A tyrosine, with acidic residues to one side and an arginine and a histidine to the other, marked the helical site considered here on a GINS subunit domain-containing protein from Nitrososphaerota. The binder was a nanobody. All structures and binding outcomes were computed, and none was checked by experiment.

Target: MIRIADSEGVHVTGFELAEVKFTFESAVDVDVAGTKIKAREGEVMNLPRYVAAILEGEKYGQIQEQDMVVELKQAIVKENVQGEFEISTLDEHFYIRLRAYMKKLPETDYDKVESMLYSLLRKRHGKIVRLADSSKLTAELSSKMTVEEREFYVKLHEISSGFTGRIMGGEK

Starting nanobody: QVQLVESGGGLVQAEGSLRLSCLVSGDVSDIYKMGWYRQAPGKQREFVARIIMFGAIEYADSVRGRFTISKDNSKKTLYLQMGSLQPEDTAVYYCRLLTDNVYWGQGTQVTVSS

Here is the predicted structure of the unmutated complex.
Amino acid sequence: MIRIADSEGVHVTGFELAEVKFTFESAVDVDVAGTKIKAREGEVMNLPRYVAAILEGEKYGQIQEQDMVVELKQAIVKENVQGEFEISTLDEHFYIRLRAYMKKLPETDYDKVESMLYSLLRKRHGKIVRLADSSKLTAELSSKMTVEEREFYVKLHEISSGFTGRIMGGEK
Amino acid sequence: QVQLVESGGGLVQAEGSLRLSCLVSGDVSDIYKMGWYRQAPGKQREFVARIIMFGAIEYADSVRGRFTISKDNSKKTLYLQMGSLQPEDTAVYYCRLLTDNVYWGQGTQVTVSS
Repeated sequence: MIRIADSEGVHVTGFELAEVKFTFESAVDVDVAGTKIKAREGEVMNLPRYVAAILEGEKYGQIQEQDMVVELKQAIVKENVQGEFEISTLDEHFYIRLRAYMKKLPETDYDKVESMLYSLLRKRHGKIVRLADSSKLTAELSSKMTVEEREFYVKLHEISSGFTGRIMGGEK
Repeated sequence: QVQLVESGGGLVQAEGSLRLSCLVSGDVSDIYKMGWYRQAPGKQREFVARIIMFGAIEYADSVRGRFTISKDNSKKTLYLQMGSLQPEDTAVYYCRLLTDNVYWGQGTQVTVSS
């Protein structure tokens, strides 16, 4: 069951609460998540993303995603200059934002951005695997990682250390 | 350096079959997507079929059910089995590889006569 319009909860992530530009493709007069919205076709509003997503799902218009090509290129460069045991800092919602941006791209632009994303992901994935194999996730490392990467790190460390412990005879 | 070499094109009668091959050579890192595109004279290049990492396969609607994409990892070769060929399938067929870069082959001509 999908919860619609839980706008009062402190549990909504910063990604869902951030304002985005929304372009209306039809006139509306609705109440979404306690927010009253009245707009004409062609109107642009700044709305919390969770509200805009509901409107987009109902086909009242489209979210205007921020361009992320420069940020992605910078992330790739920063990651490539770091050593094998150091990971650069990404915004915690970096992948979520990038995927949202990519869904709006024409095919040729999508392919170029997808190739760059894959390059970054392979580099960071390799580093995360090495780091997670040797140690628990620290607050310092956590602050450099996206939400997806933190979850992956923790799960991988648990699997890896559990395996080693079973072979070495110190754990059940 | 990565190179893609297509082969298997040629002239075939309508309702016939061809199998295209794409040999991947060079030091290839992890492959995200690999597939086939085609371009008829005077038209834009169009998607035909691809294999995505972990084995998902996609086809253009115009070839679904007639073409089959596959790969042989030991031979580093991508295949396109083309059946029930029609004159509108006439085109140069290109192999494409998506890794941390985008690579294209030189293309192989497929001509379907009526």

Residues were numbered sequentially along each chain, not by an antibody scheme. Each candidate carried one or more substitutions in the nanobody and was compared with the template, the best design up to that point. The starting template could not be placed on the target with confidence.

With Asp30Ile in CDR1, the nanobody's predicted hold on the target loosened. A hydrophobic side chain replaced an acid, but neither version had a reliable pose to explain the difference.

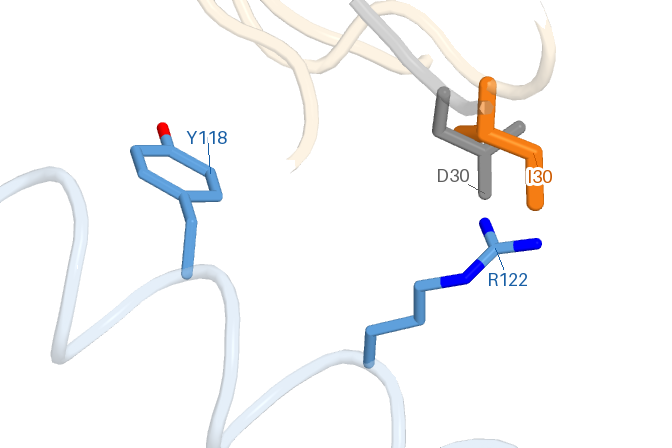
Asp30Ile is shown near target Tyr118 and Arg122, with the old side chain gray, the new one orange and target residues blue. The close-ups each come from a single predicted structure, whose polar contacts are dashed; the text counts only contacts that most of the models share.

By the model's reckoning, the Arg96Ile variant bound about as well as the template. Removing this CDR3 charge left the pose uncertain, and the template was kept.

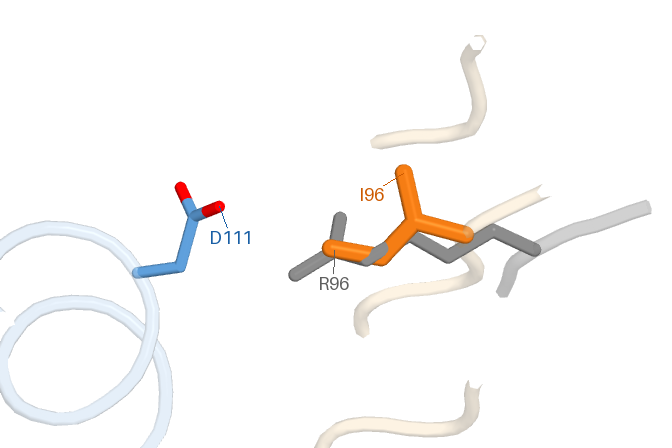
Arg96Ile is shown near target Asp111.

Arg96Lys and Val102Ile together appeared highly beneficial to predicted binding. A confident pose emerged, in which CDR3 met the target's Asp111 through a salt bridge from Lys96 and packing from Ile102. Lysine suited an acidic partner, though neither substitution could be credited alone. This candidate became the template.

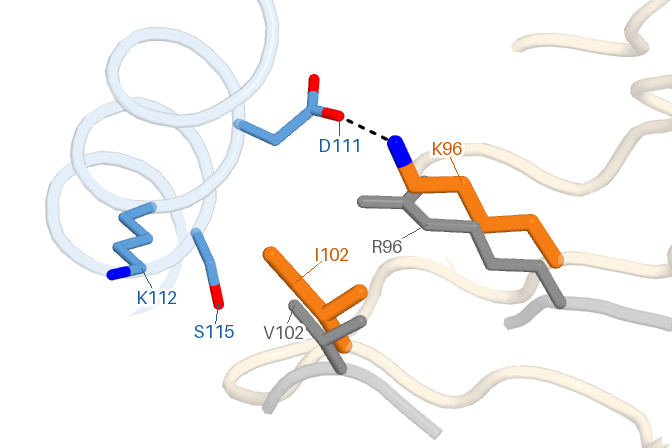
Arg96Lys and Val102Ile are shown with target Asp111, Lys112 and Ser115.

For Lys33Met in CDR1, the model expected binding to rise. Lysine had formed a salt bridge with the target's Glu114, whereas methionine only grazed its Tyr118. The pose shifted: the nanobody's Arg50 took over Glu114, its Ile52 packed against Tyr118, and its Tyr32 moved from Glu114 to target Ser119. Backbone hydrogen bonds from nanobody Asp100 and Asn101 to target Ser115 were lost. The gain probably came from this reseating, and the substitution was carried forward.

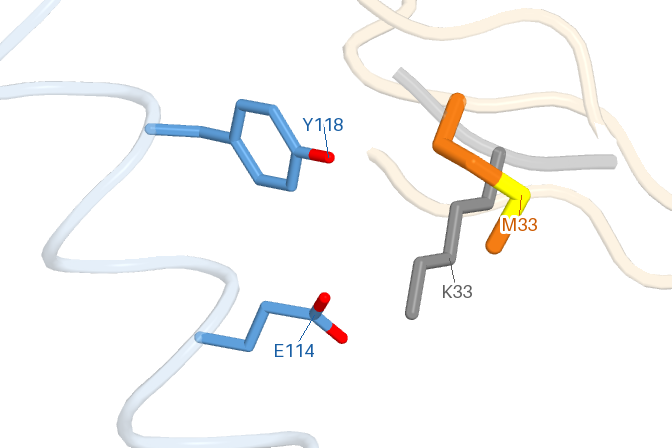
Lys33Met is shown with target Glu114 and Tyr118.

The thing to know about Asp30Tyr was that it greatly weakened the predicted interaction. Aspartate had lain against the target's Arg122 and formed a salt bridge with it. With a bulky, neutral ring in its place, no dependable pose remained.

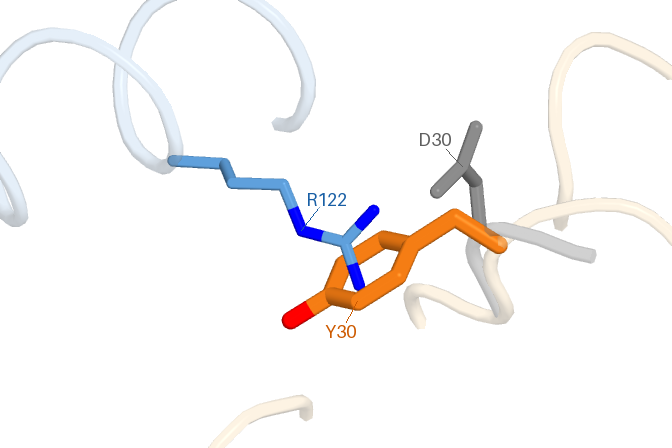
Asp30Tyr is shown beside target Arg122, with the variant laid onto the template's pose.

With Met34Leu, Phe54Tyr and Ile102Val, the modelled hold tightened. Position 34 in CDR1 had no steady target contact before or after. The CDR2 ring at 54 still packed against the target's His125, and valine at 102 still met its Asp111. These unchanged contacts did not explain the gain, and all three substitutions entered the template.

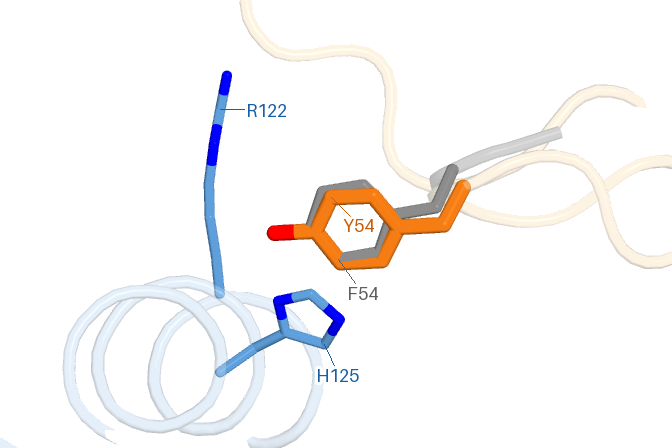
Phe54Tyr is shown with target Arg122 and His125.

The model rated the variant with Tyr54Phe, Lys96Arg and Val102Pro a far weaker binder than the template. Phe54 touched the target's Arg122 as well as His125, and Arg96 paired with its Glu114 as well as Asp111. However, Pro102 lost the packing on Asp111, and the nanobody's framework Arg45 lost a salt bridge to target Glu107. Proline, which restricts the backbone, may have disturbed the base of CDR3, but its effect was not isolated.

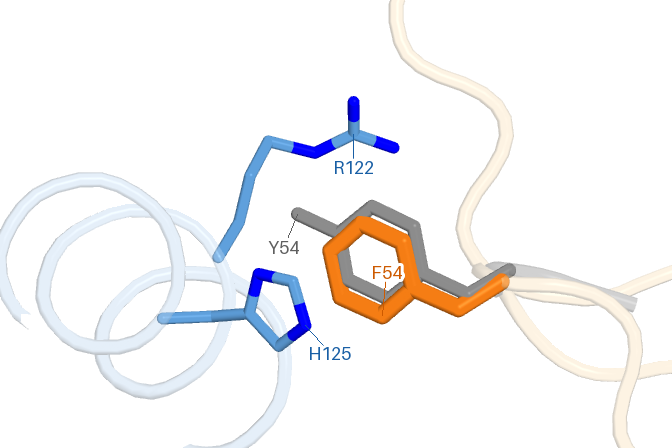
Tyr54Phe is shown with target Arg122 and His125.

Asp30Ser and Ile52Leu together appeared severely detrimental to predicted binding. Serine offered the target's Arg122 only a hydrogen bond, in place of packing and a salt bridge. In CDR2, leucine scarcely reached the target's Tyr118, against which isoleucine had packed. Either loss could have mattered.

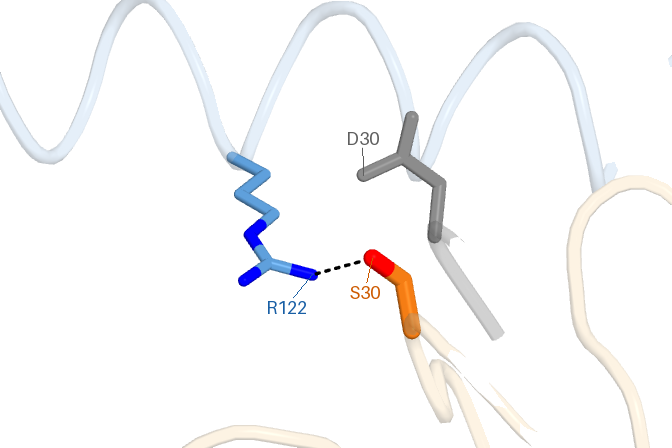
Asp30Ser is shown with target Arg122.

For Asp30Tyr, now made on the newer template, the model expected binding to fall steeply. Aspartate's pairing with the target's Arg122 was removed and the pose again became uncertain, suggesting that the ring was a poor fit in both backgrounds.

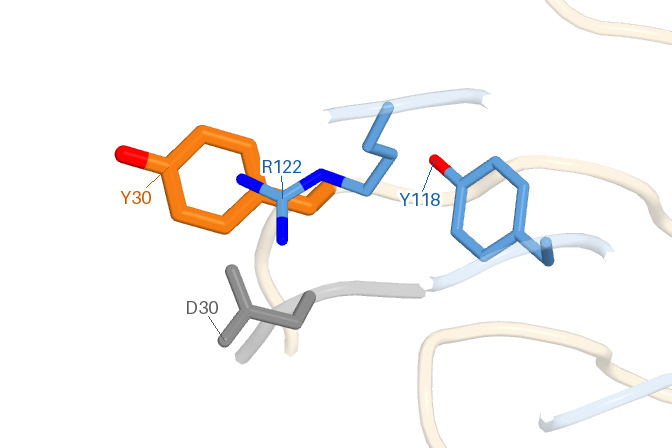
Asp30Tyr is shown with target Tyr118 and Arg122.

Arg50His, Met53Asn and Leu98Thr, taken together, greatly weakened the predicted interaction. Arg50 had formed a salt bridge with the target's Glu114. Met53, also in CDR2, had packed against target Tyr118, Leu121 and Arg122, and Leu98 in CDR3 against target Glu114, Ser115 and Tyr118. With a positive charge largely removed and two hydrophobic side chains made polar, the nanobody could no longer be placed reliably.

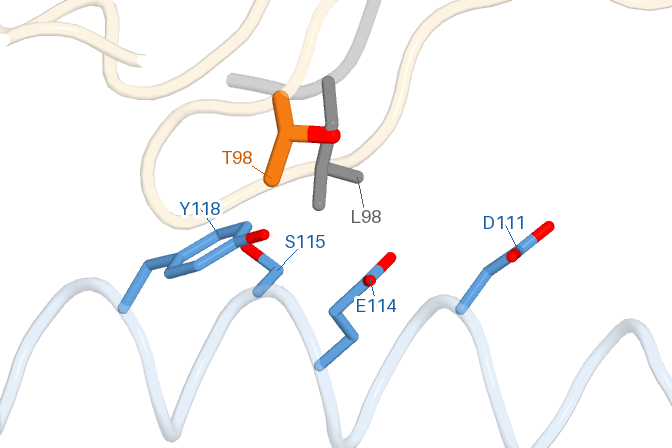
Leu98Thr is shown with target Asp111, Glu114, Ser115 and Tyr118.

With Asp30Asn, the predicted hold was essentially unchanged. Asparagine, nearly the same shape as aspartate, still packed against the target's Arg122 and replaced the salt bridge with a hydrogen bond. This suggested that size and hydrogen bonding mattered more here than charge. The template kept its aspartate.

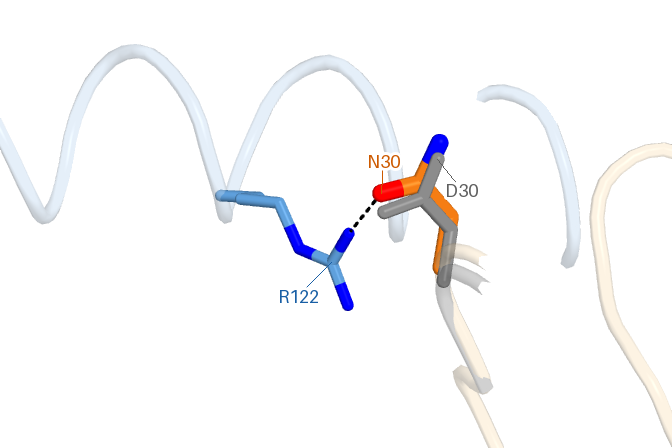
Asp30Asn is shown with target Arg122.

By the model's estimate, the variant with Asp30Gln and Lys96Asn bound far more weakly than the template. The substitutions removed salt bridges to the target's Arg122 and Asp111, respectively, and no trustworthy pose was found. Glutamine may have been too long, or neutral asparagine a poor partner for the acid.

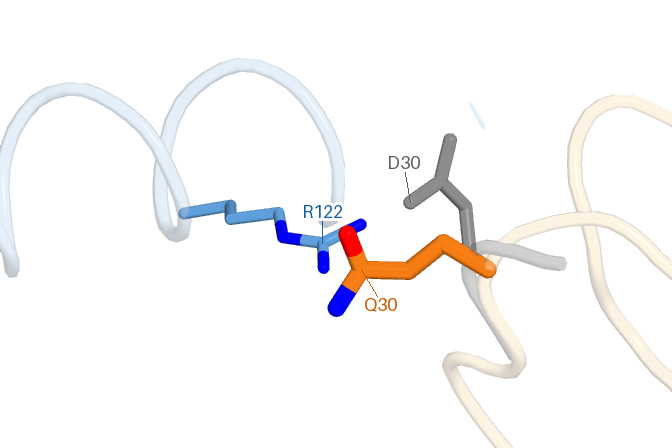
Asp30Gln is shown beside target Arg122, with the variant laid onto the template's pose.

The combination of Asp30Glu, Leu98Tyr and Val102Ile appeared very harmful to modelled binding, and the pose was lost. Isoleucine at 102 had packed against the target's Asp111 in earlier templates, so the other two were likelier causes. Glutamate lengthened the acid facing target Arg122, while tyrosine may have crowded the space leucine had filled beside target Glu114, Ser115 and Tyr118.

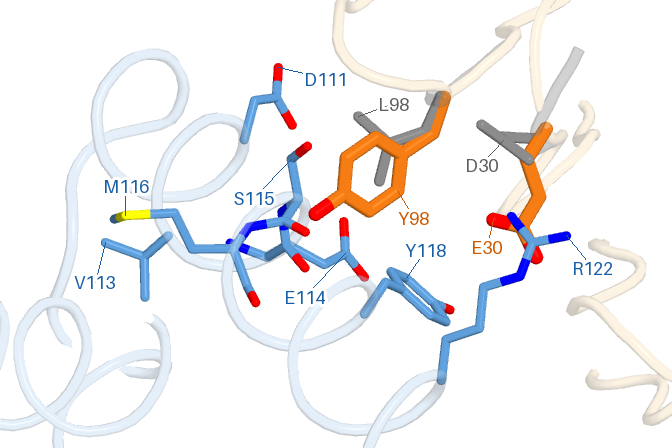
Leu98Tyr and Asp30Glu are shown with target residues including Glu114, Ser115, Tyr118 and Arg122, with the variant laid onto the template's pose.

For Tyr54Ile, Leu98Asn and Asp100His, the model expected binding to drop sharply. The candidate gave up the ring on the target's His125 and the hydrophobic side chain on its Tyr118, while Asp100 in CDR3 had only brushed its Ser115. Without a credible pose, the loss could not be traced to one substitution.

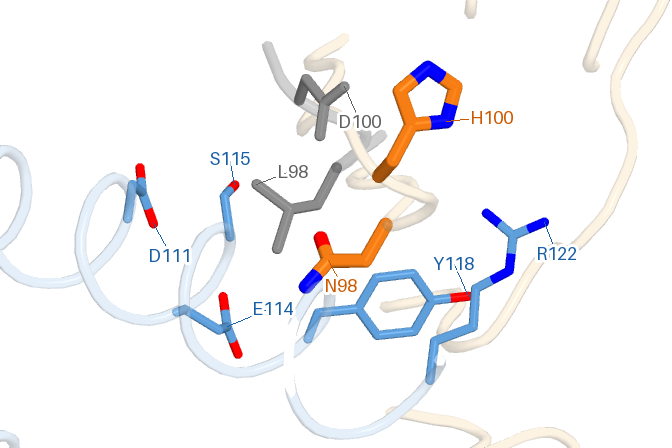
Leu98Asn and Asp100His are shown with target Asp111, Glu114, Ser115, Tyr118 and Arg122.

The point to note about Leu98Val was that it strengthened the predicted interaction. Valine kept the packing on the target's Ser115 and Tyr118 but no longer touched its Glu114. The nanobody's Lys96 now paired with Glu114, its Met33 packed against Tyr118, and its Asp100 backbone hydrogen-bonded to Ser115, although its Tyr32 lost contact with that serine. The smaller hydrophobic side chain probably let its neighbors settle closer. This candidate became the template.

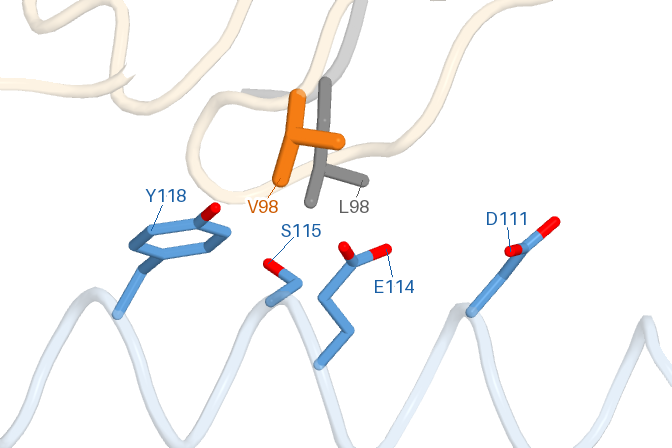
Leu98Val is shown with target Asp111, Glu114, Ser115 and Tyr118.

With Tyr32Glu in CDR1, the predicted hold loosened drastically. Tyrosine had packed across the target's Tyr118, Ser119 and Arg122, and without it the pose became uncertain. Although glutamate might have paired with the arginine, it apparently could not replace the ring's broad surface.

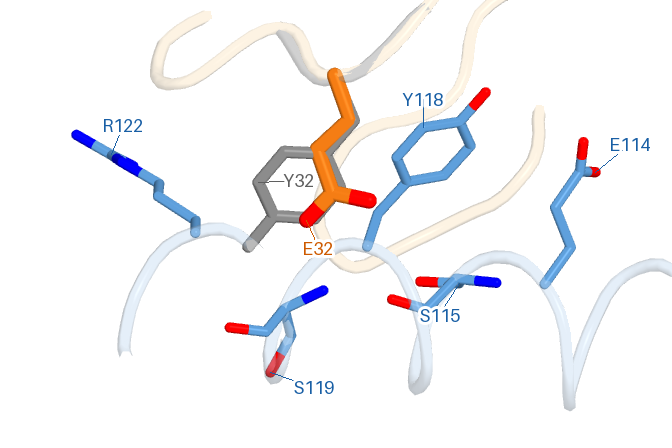
Tyr32Glu is shown with target Glu114, Ser115, Tyr118, Ser119 and Arg122, with the variant laid onto the template's pose.

The best design overall carried Lys33Met, Met34Leu, Phe54Tyr, Arg96Lys and Leu98Val. It had a confidently modelled interface and was predicted to bind far better than the starting nanobody.

Final nanobody: QVQLVESGGGLVQAEGSLRLSCLVSGDVSDIYMLGWYRQAPGKQREFVARIIMYGAIEYADSVRGRFTISKDNSKKTLYLQMGSLQPEDTAVYYCKLVTDNVYWGQGTQVTVSS

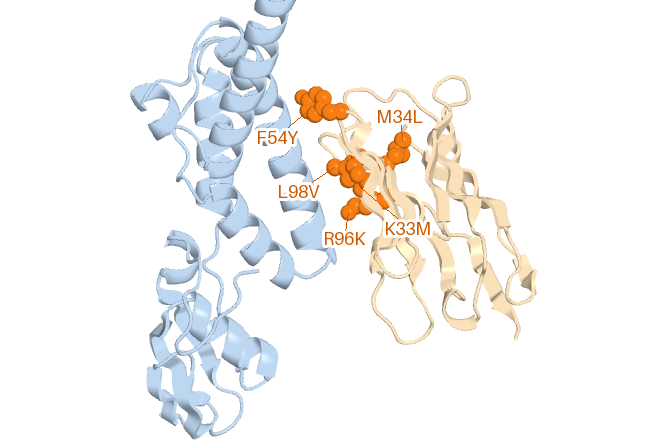
The whole final complex is shown with the target pale blue, the nanobody pale orange and the side chains that differ from the start as orange spheres.

The predictions favored a binder that surrounded the target's Tyr118 with aromatic and aliphatic side chains: Tyr32, Met33, Ile52, Met53 and a compact Val98. On the acidic side, they favored positive partners, with nanobody Lys96 reaching target Asp111 and Glu114, Arg50 reaching Glu114 despite lying near the target's like-charged Arg99, and Arg45 reaching Glu107. Nanobody Val102 and Trp104 also met Asp111, while the backbone of Thr99 and Asp100 hydrogen-bonded to target Ser115. On the other side, the target's Arg122 was best matched by aspartate or asparagine at position 30, and its His125 was met by an aromatic ring at 54.

The clearest things to avoid, by these predictions, were a bulky or hydrophobic residue at nanobody position 30, an acid in place of Tyr32, and lysine in place of Met33. Polar or large residues at 98, proline at 102, and loss of the positive charge at 50 or 96 were also suspect, although they fared badly only alongside other substitutions.